# Designing an antibody Fv against a PilZ domain-containing protein

An arginine on a β-strand marks this site on a PilZ domain-containing protein, with two more arginines nearby and a hydrophobic patch alongside.

Target sequence: MSDSRASSRLPVAWRAAIQVAPGRIVPAKVINFSASGIQMQCAVMLREKQAYQMMMEVPSQRDASVRTRVVFTATCVYTILSGSEYRSGMKSSDYPPEHRELLQSWGG

Starting Fv: VH: QVQLQQSGAEVMKPGASVKISCKGTGYRSSSLITEWVKQRPGHGLERIGEIFLVNGLANYNEKFRGKATFTADKSSKTAYMQLSSLTSEDSAVYYCARGWSIGYYMEYWGQGTSVTVSS VL: DVLMTQTPLSLPVSLGDQASISCRSSQSSLNSINDFDLEWYLQKPGQSPKLLIYKDSNRASGVPDRFSGSGSGTDFTLKISRVEAEDLGVYYCFQDLPFLSTFGGGTKLEIK

Predicted structure:
Amino acid sequence: MSDSRASSRLPVAWRAAIQVAPGRIVPAKVINFSASGIQMQCAVMLREKQAYQMMMEVPSQRDASVRTRVVFTATCVYTILSGSEYRSGMKSSDYPPEHRELLQSWGG
Amino acid sequence: QVQLQQSGAEVMKPGASVKISCKGTGYRSSSLITEWVKQRPGHGLERIGEIFLVNGLANYNEKFRGKATFTADKSSKTAYMQLSSLTSEDSAVYYCARGWSIGYYMEYWGQGTSVTVSS
Amino acid sequence: DVLMTQTPLSLPVSLGDQASISCRSSQSSLNSINDFDLEWYLQKPGQSPKLLIYKDSNRASGVPDRFSGSGSGTDFTLKISRVEAEDLGVYYCFQDLPFLSTFGGGTKLEIK
């Protein structure tokens, strides 16, 4: 019915990965980023309310060829089939403190 | 001035296990992913997998699941790889590599650790 | 499963020649989820590999400008404009897709 609006979301195209089972990590793409979470694409349907370990590659604003791999925990809020892929809204948590400035440069 | 120092060469018997270390110096904390690579004599490079030193999250090439086990000690910036149930197919040089200045690309490589499995 | 095919396996040259090494991926780098970066590494005899090129065409620090990388999608090329003795060794392309990375089989650059 009504959507749950987070802070303003920034369209991005960041390579990512998500651990869907012990020892099994699959590729993903972060397509929106905000202070409260991300929207991502992957080929696997996630389970709502489940927490997942994720990695995303966050580019430097100064030099897009420099990227930092940020490991964090995200909880699936929703997942929908969109074409041949799933789009999942995720609530992010526990970003490493050393990446705070980088993430804040992107509105995080 | 980033350096990766691997443990010394090992000569092992079949069925044994070996643990290889990769210690980094000159790092700031932001570059904490260690890649492990295998190279058999006369063969190319083969990715084994990687570990995040910050939390011990490990990912393995499916070929090496059950063969290789990664651990890490974040405070000493040391990653470890254990190879179990050694066979002659495990005789190789094993490299560790890490990213730093340009992100996660394998910019820095250890000197390699030779493992020889002989009967 | 992504395959990385390098050609040729062996590339004999004279010093001063131009050299060209090809790498082909079974999957396009333009795929929205599996968009990989292509890297090139050189392993000189008795040494650890060294990064030459990252993100398809960017030279790593200290790499001479006679090395250039190009390509996208499935086909990638490393060129050396004038081969020097220090360039001899085995070149590997590397498909860098987080947690799913794969090396090519290698190309040995050697003197005729």

Every structure and effect described here is a computational prediction of the interface, not a measurement. Binder residues are labelled HC (heavy chain) or LC (light chain), and unlabelled residues belong to the target. Numbering is sequential along each chain.

That arginine, R15, and its neighbors R67 and R69 meet both chains, while A17, I25, P27, M55 and V71 supply nonpolar surface. Each mutant is made from and compared with the current lead, initially the starting Fv, and its mutations are kept only if it takes the lead.

## 1. HC 101 and 104, LC 99 and 100

HC changes S to A at position 101 and Y to F at 104; LC changes F to Y at 99 and L to P at 100. HC S101 grazes V66, and HC Y104 hydrogen-bonds to R15, E57 and R67. LC F99 rests on A17, I25 and M55, and LC L100 on P27.

The result is a large predicted loss, with no reliable pose. Proline may distort CDR-L3, or the added hydroxyl may suit the hydrophobic patch poorly, but the mutations cannot be separated.

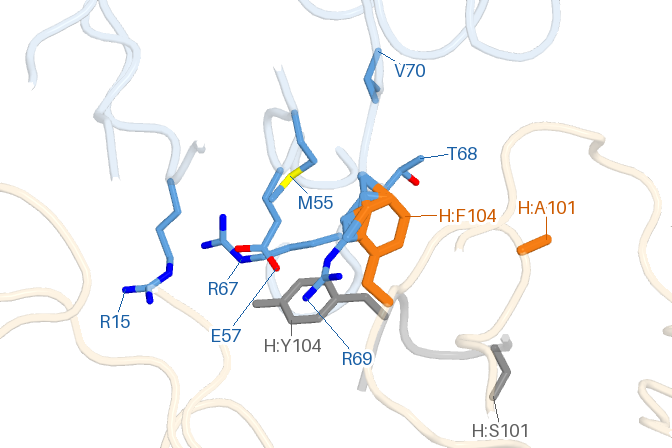
HC Y to F at 104 and S to A at 101 near R15, E57, R67 and R69, with old side chains gray, new ones orange and target residues blue. These views use one predicted model apiece and draw its polar contacts as dashes; the text goes by what most predictions agree on, which may be fewer bonds.

## 2. LC 33, 34, 99 and 100

The LC mutations are I to L at position 33, N to E at 34, F to L at 99 and L to V at 100. LC I33 covers P27, A28, Q41, C42 and E85, LC N34 brushes P27, and the other two sit on the hydrophobic patch.

This mutant is predicted to bind more weakly. LC L33 retains only A28, LC L99 leaves M55, and LC E34 and V100 make no lasting contact. CDR-L1 also loses its bonds to K29. Even conservative swaps may upset the fit here.

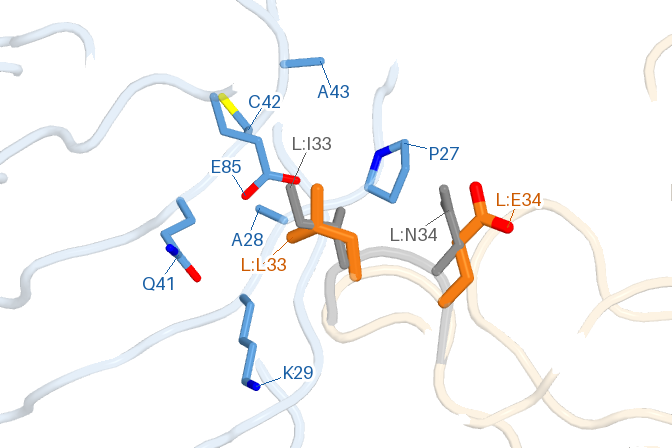
LC I to L at 33 and N to E at 34, with P27, A28, K29 and Q41.

## 3. HC 104, LC 33 and 35

HC Y to F at position 104 removes the hydrogen-bonding hydroxyl. It comes with LC I to N at 33, beside P27, and LC D to N at 35, where aspartate contacts R15 and forms a salt bridge with K29.

The predicted effect is negative. HC F104 still lies against E57, R67 and R69, but both new asparagines disengage, making the loosened CDR-L1 a plausible cause.

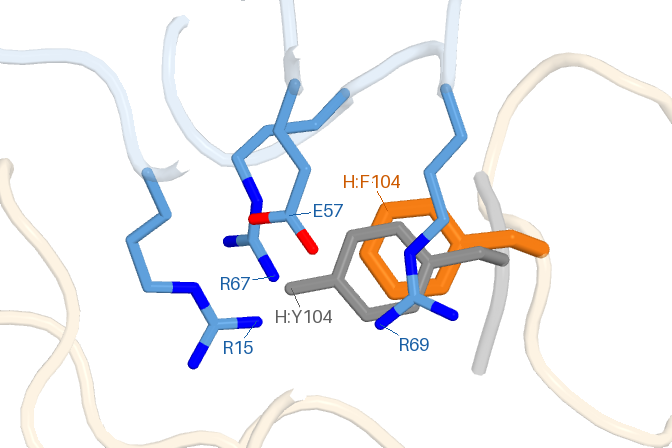
HC Y to F at 104, with R15, E57, R67 and R69.

## 4. LC 98

The only mutation is LC P to D at position 98, where the CDR-L3 proline nestles against R15, M55 and R69.

It is expected to reduce affinity sharply, and no dependable pose emerges. Although aspartate could pair with the arginines, it puts charge beside M55 and removes a ring that probably shapes the loop.

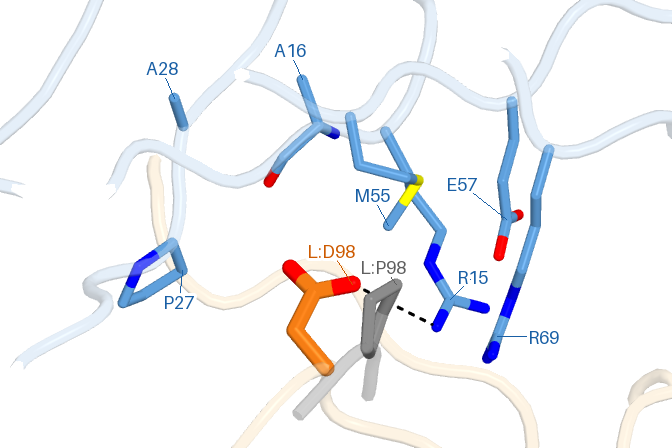
LC P to D at 98, with R15, M55, E57 and R69.

## 5. HC 57

HC L to F at position 57 enlarges a CDR-H2 residue that only skims Q19 and V71.

This is a predicted gain, and the mutant becomes the current lead. HC F57 settles on Q53 and V71, while HC F52 gains contact with R69, HC V54 with E98 and HC R65 with G23. The broad ring probably fills space that leucine leaves open.

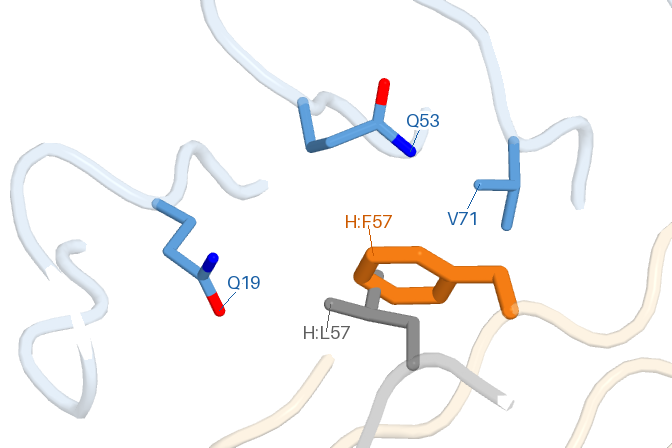
HC L to F at 57, with Q19, Q53 and V71.

## 6. HC 33, 52 and 104, LC 97

HC takes I to Y at position 33, F to L at 52 and Y to D at 104, and LC takes L to W at 97. All three original HC residues touch R69, HC F52 also meets V71, and LC L97 contacts P27.

The mutant is a much poorer predicted binder. HC Y33 keeps R69 and LC W97 adds R15, but HC L52 leaves R69. HC D104 hydrogen-bonds to the R69 backbone while giving up R15, E57 and R67. Losing the rings at HC 52 and 104 may outweigh the additions.

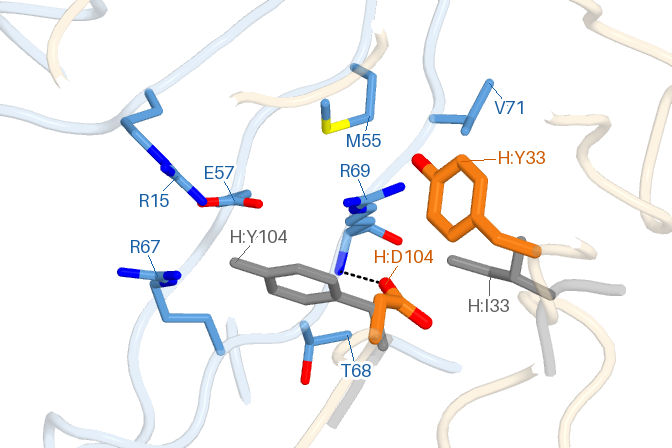
HC Y to D at 104 and I to Y at 33, with R15, E57, R67 and R69.

## 7. HC 52

HC F to I at position 52 replaces the ring lying against R69 and V71.

A predicted loss follows. Isoleucine scarcely reaches V71, and the salt bridge from framework HC K74 to E98 disappears. Hydrophobicity alone seems insufficient without phenylalanine's reach and flat face.

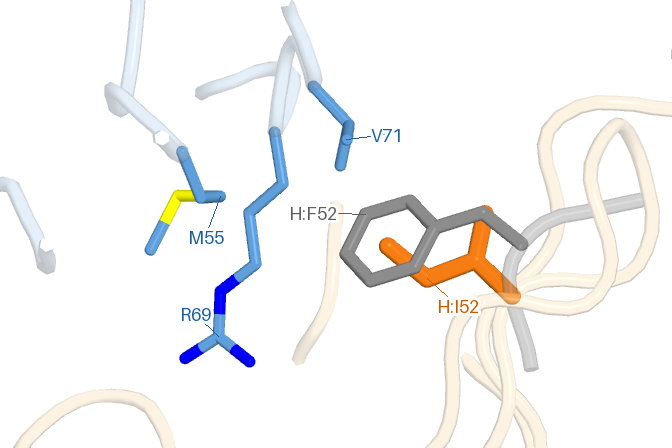
HC F to I at 52, with M55, R69 and V71.

## 8. HC 31 and 54, LC 96 and 100

HC changes S to N at position 31 and V to L at 54; LC changes D to G at 96 and L to M at 100. HC S31 hydrogen-bonds to H99, and HC V54 touches P96 and E98. LC D96 makes a backbone hydrogen bond with R15 and a salt bridge with R69, while LC L100 spans I25 to P27.

The combination is expected to reduce affinity. The H99 bond, both LC 96 bonds and the contacts these residues make with P96 and I25 are gone, so the cost may be shared.

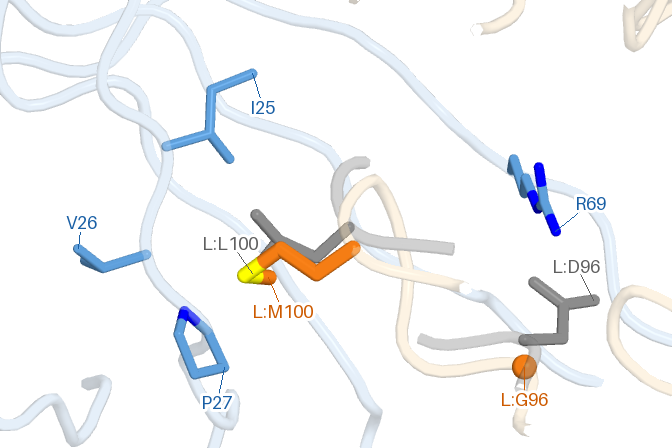
LC L to M at 100 and D to G at 96, with I25, V26, P27 and R69.

## 9. LC 98

LC P to A at position 98 trims the residue seated on R15 and M55.

The predicted effect is strongly negative. Alanine makes only glancing contacts, LC L97 loses P27 and LC L100 loses I25. Since alanine is uncharged, the earlier aspartate result probably reflects the missing proline as well as any added charge.

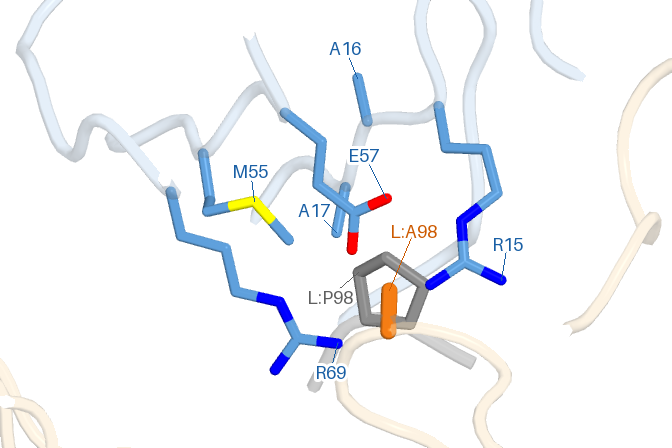
LC P to A at 98, with R15, A17, M55 and R69.

## 10. HC 33, LC 33 and 96

HC I to L at position 33 alters a contact with R69. LC I to Y at 33 enlarges the residue beside P27 and Q41, and LC D to G at 96 removes a salt-bridge partner of R69.

This mutant is predicted to bind far more weakly. HC L33 keeps R69, but LC Y33 finds no stable partner, LC G96 hardly meets R69, and the LC D35 bridge to K29 breaks. The trouble appears to lie mainly in LC.

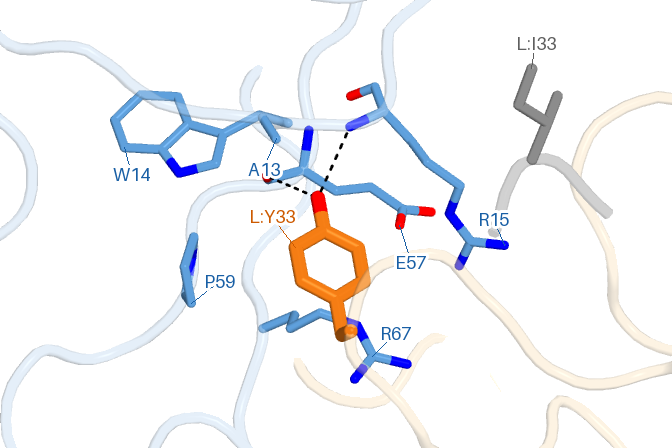
LC I to Y at 33, with the old binder overlaid on the new pose, near W14, R15, E57 and R67.

## 11. HC 104 and 105, LC 35

HC Y to V at position 104 and Y to N at 105 replace two tyrosines that hydrogen-bond to R67. LC D to I at 35 replaces the aspartate engaging R15 and K29.

The outcome is a predicted loss. HC V104 falls out of contact, HC N105 just grazes R69, and LC I35 just grazes R15. The shorter HC side chains probably cannot span the arginine-rich surface.

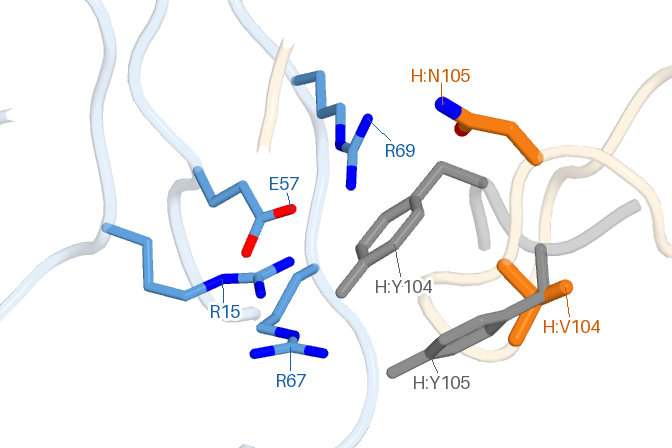
HC Y to V at 104 and Y to N at 105, with R15, E57, R67 and R69.

## 12. HC 58, 102 and 104

HC changes A to T at position 58, I to S at 102 and Y to F at 104. The first two have no regular target contact, whereas HC Y104 both packs and hydrogen-bonds around E57 and R67.

The mutant is a better predicted binder, and all three mutations enter the current lead. HC T58 and S102 touch the target only lightly, and HC F104 preserves the ring's packing. HC N55 gains a hydrogen bond to the V71 backbone, and HC F57 reaches F72. No mutation can be credited alone, but the hydroxyl appears dispensable here.

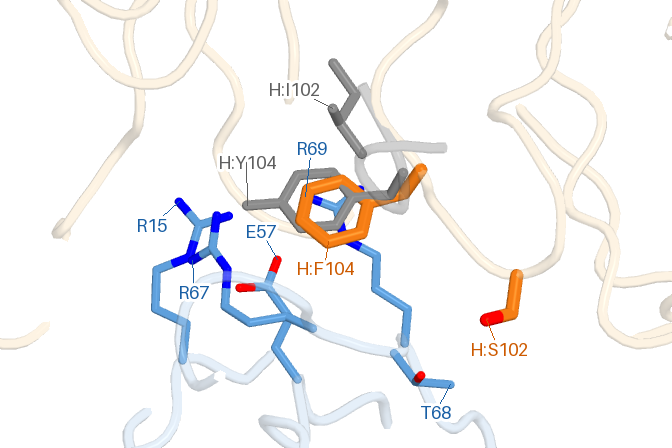
HC Y to F at 104 and I to S at 102, with E57, R67, T68 and R69.

## 13. HC 52, LC 98 and 100

HC F to Q at position 52 joins LC P to D at 98 and L to E at 100. The original residues cover M55, R69 and V71; R15 and M55; and I25 and P27, respectively.

The predicted loss is severe, and the complex cannot be placed with confidence. Polar groups probably suit these nonpolar contacts badly, though the proline replacement could suffice, as in mutant 4.

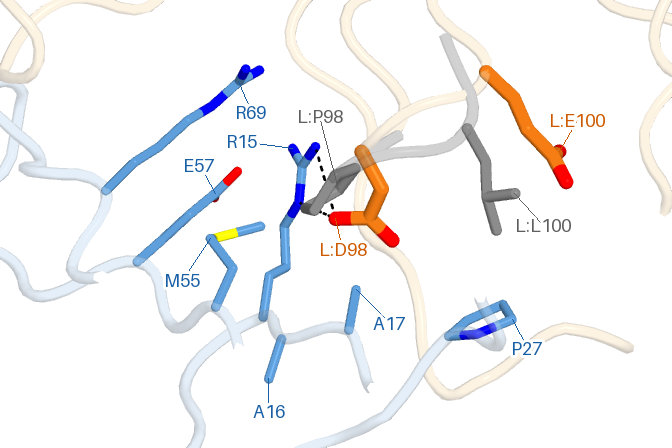
LC P to D at 98 and L to E at 100, with R15, P27 and M55.

## 14. HC 52, 54, 57 and 104

HC takes F to N at position 52, V to I at 54, F to L at 57 and F to M at 104. HC F52 and F57 share V71, HC V54 meets P96 and E98, and HC F104 lies on E57, R67 and R69.

Together these are expected to reduce affinity greatly, and they yield no trustworthy pose. Removing three rings likely strips too much packing, consistent with the single mutations at HC 52 and 57.

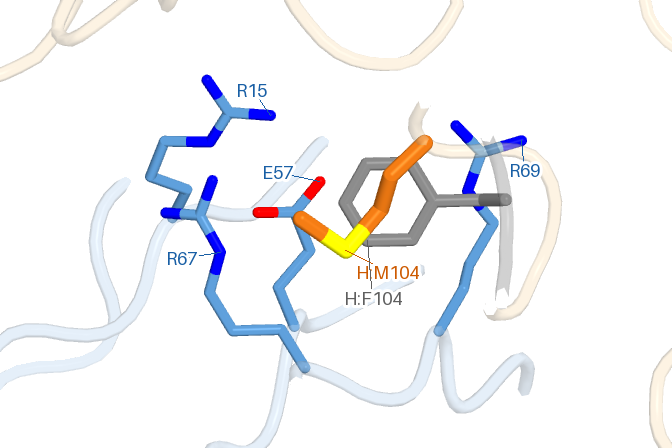
HC F to M at 104, with R15, E57, R67 and R69.

## 15. HC 30 and 31, LC 31 and 96

HC changes S to T at positions 30 and 31, where the serines hydrogen-bond to E98 and H99, respectively. LC changes N to D at 31, which has no persistent contact, and D to N at 96, which engages R15 and R69.

This mutant is predicted to bind more tightly and becomes the current lead. HC T31 packs against E98 and H99, HC T30 only brushes E98, and LC D31 stays clear. LC N96 trades its salt bridge for further hydrogen bonding with R15 and R69. LC I33 and N34 also form backbone-mediated bonds with K29 and A28. These contacts may together explain the gain.

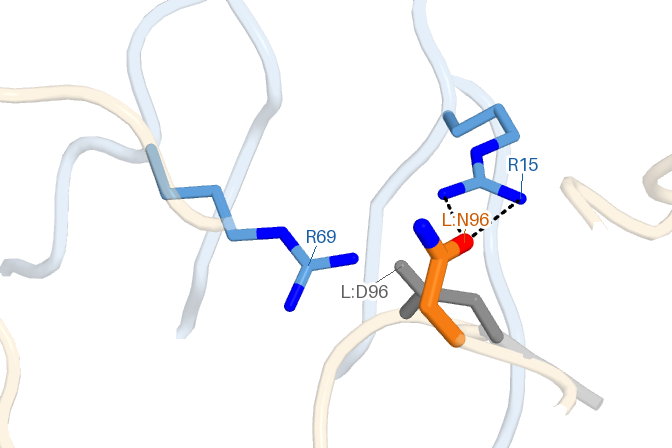
LC D to N at 96, with R15 and R69.

## 16. LC 37

LC D to Y at position 37 replaces the aspartate paired with R67.

The predicted effect is negative, even though tyrosine lies against R15 and R67 and hydrogen-bonds to R67. Charge compensation probably matters more than added surface, particularly with positive LC K55 close to R67.

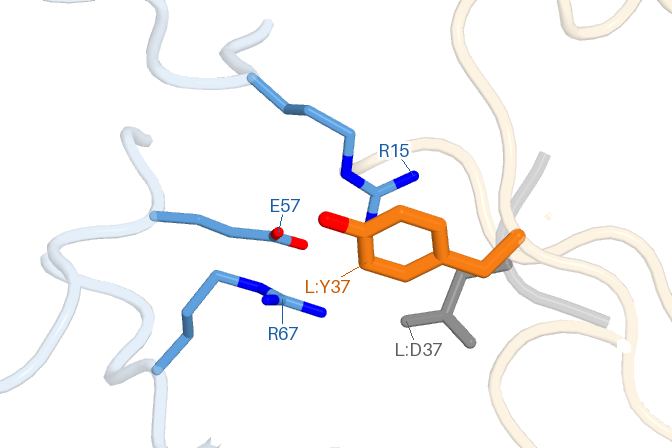
LC D to Y at 37, with R15, E57 and R67.

## 17. HC 54 and 57, LC 37 and 96

HC takes V to P at position 54 and F to K at 57; LC takes D to E at 37 and N to E at 96. HC V54 touches P96 and E98, HC F57 covers Q53 and V71, LC D37 pairs with R67, and LC N96 bonds to R15 and R69.

The mutant is a poorer predicted binder. HC K57 forms a salt bridge with D94, LC E37 keeps R67, and LC E96 bridges R15 and R69. However, LC E96 sits near the like-charged E57, HC P54 barely makes contact, and HC F52 leaves M55. Repulsion and lost packing may outweigh the new ion pairs.

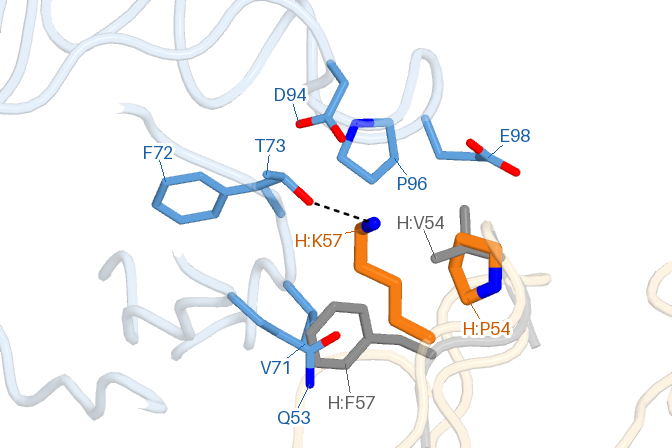
HC F to K at 57 and V to P at 54, with Q53, V71, D94 and E98.

## 18. LC 98

LC P to Q at position 98 replaces a proline now contacting R15, A16, M55 and E57.

This brings a large predicted loss. Glutamine retains R15 and M55, but distant contacts from HC V54, N55 and K74 vanish. Proline's rigidity may help position the whole Fv.

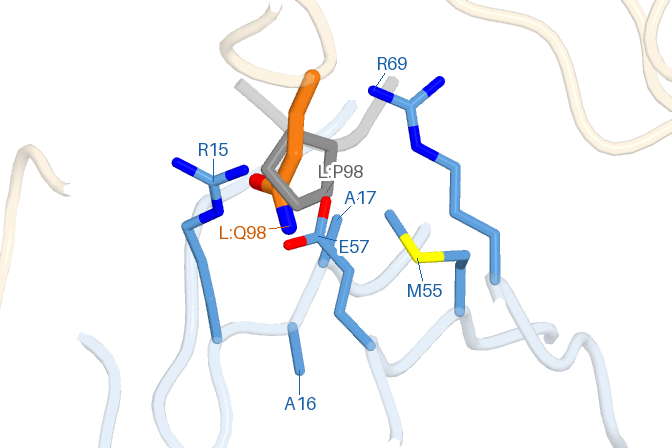
LC P to Q at 98, with R15, A16, M55 and E57.

## What this target wants from a binder

The best design is mutant 15, which also carries the mutations of mutants 5 and 12. It is a much better predicted binder than the starting Fv, with a confidently modelled interface.

Final Fv: VH: QVQLQQSGAEVMKPGASVKISCKGTGYRSTTLITEWVKQRPGHGLERIGEIFLVNGFTNYNEKFRGKATFTADKSSKTAYMQLSSLTSEDSAVYYCARGWSSGFYMEYWGQGTSVTVSS VL: DVLMTQTPLSLPVSLGDQASISCRSSQSSLDSINDFDLEWYLQKPGQSPKLLIYKDSNRASGVPDRFSGSGSGTDFTLKISRVEAEDLGVYYCFQNLPFLSTFGGGTKLEIK

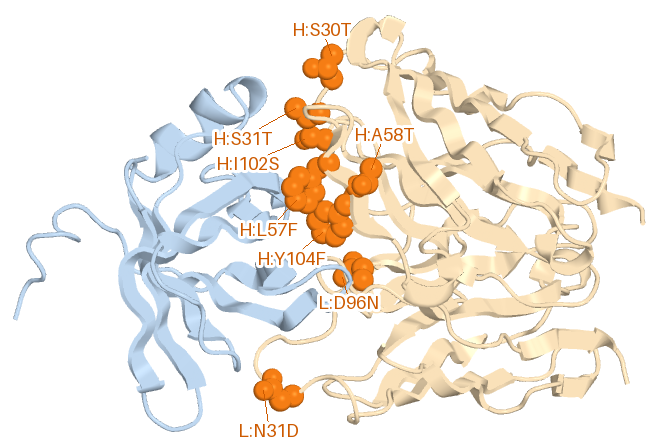
The whole final complex, with the target pale blue, the binder pale orange and side chains that differ from the start as orange spheres.

The predictions most clearly favor proline at LC 98, against R15 and M55. Single mutations also support phenylalanine at HC 52 and 57, around V71, and aspartate at LC 37, opposite R67.

Combined mutations give less certain guidance. They favor an aromatic ring at HC 104 across E57, R67 and R69, with no need for a hydroxyl. They also suggest keeping HC Y105 on R67 and the nonpolar LC I33, F99 and L100 over the surface around I25 and P27. Asparagine at LC 96 fits between R15 and R69, and threonine at HC 31 fits against E98 and H99.

The predictions argue against replacing LC P98, shrinking the HC rings or making the hydrophobic contacts polar. Despite its arginines, this site does not appear to reward extra acidic residues at the expense of close packing.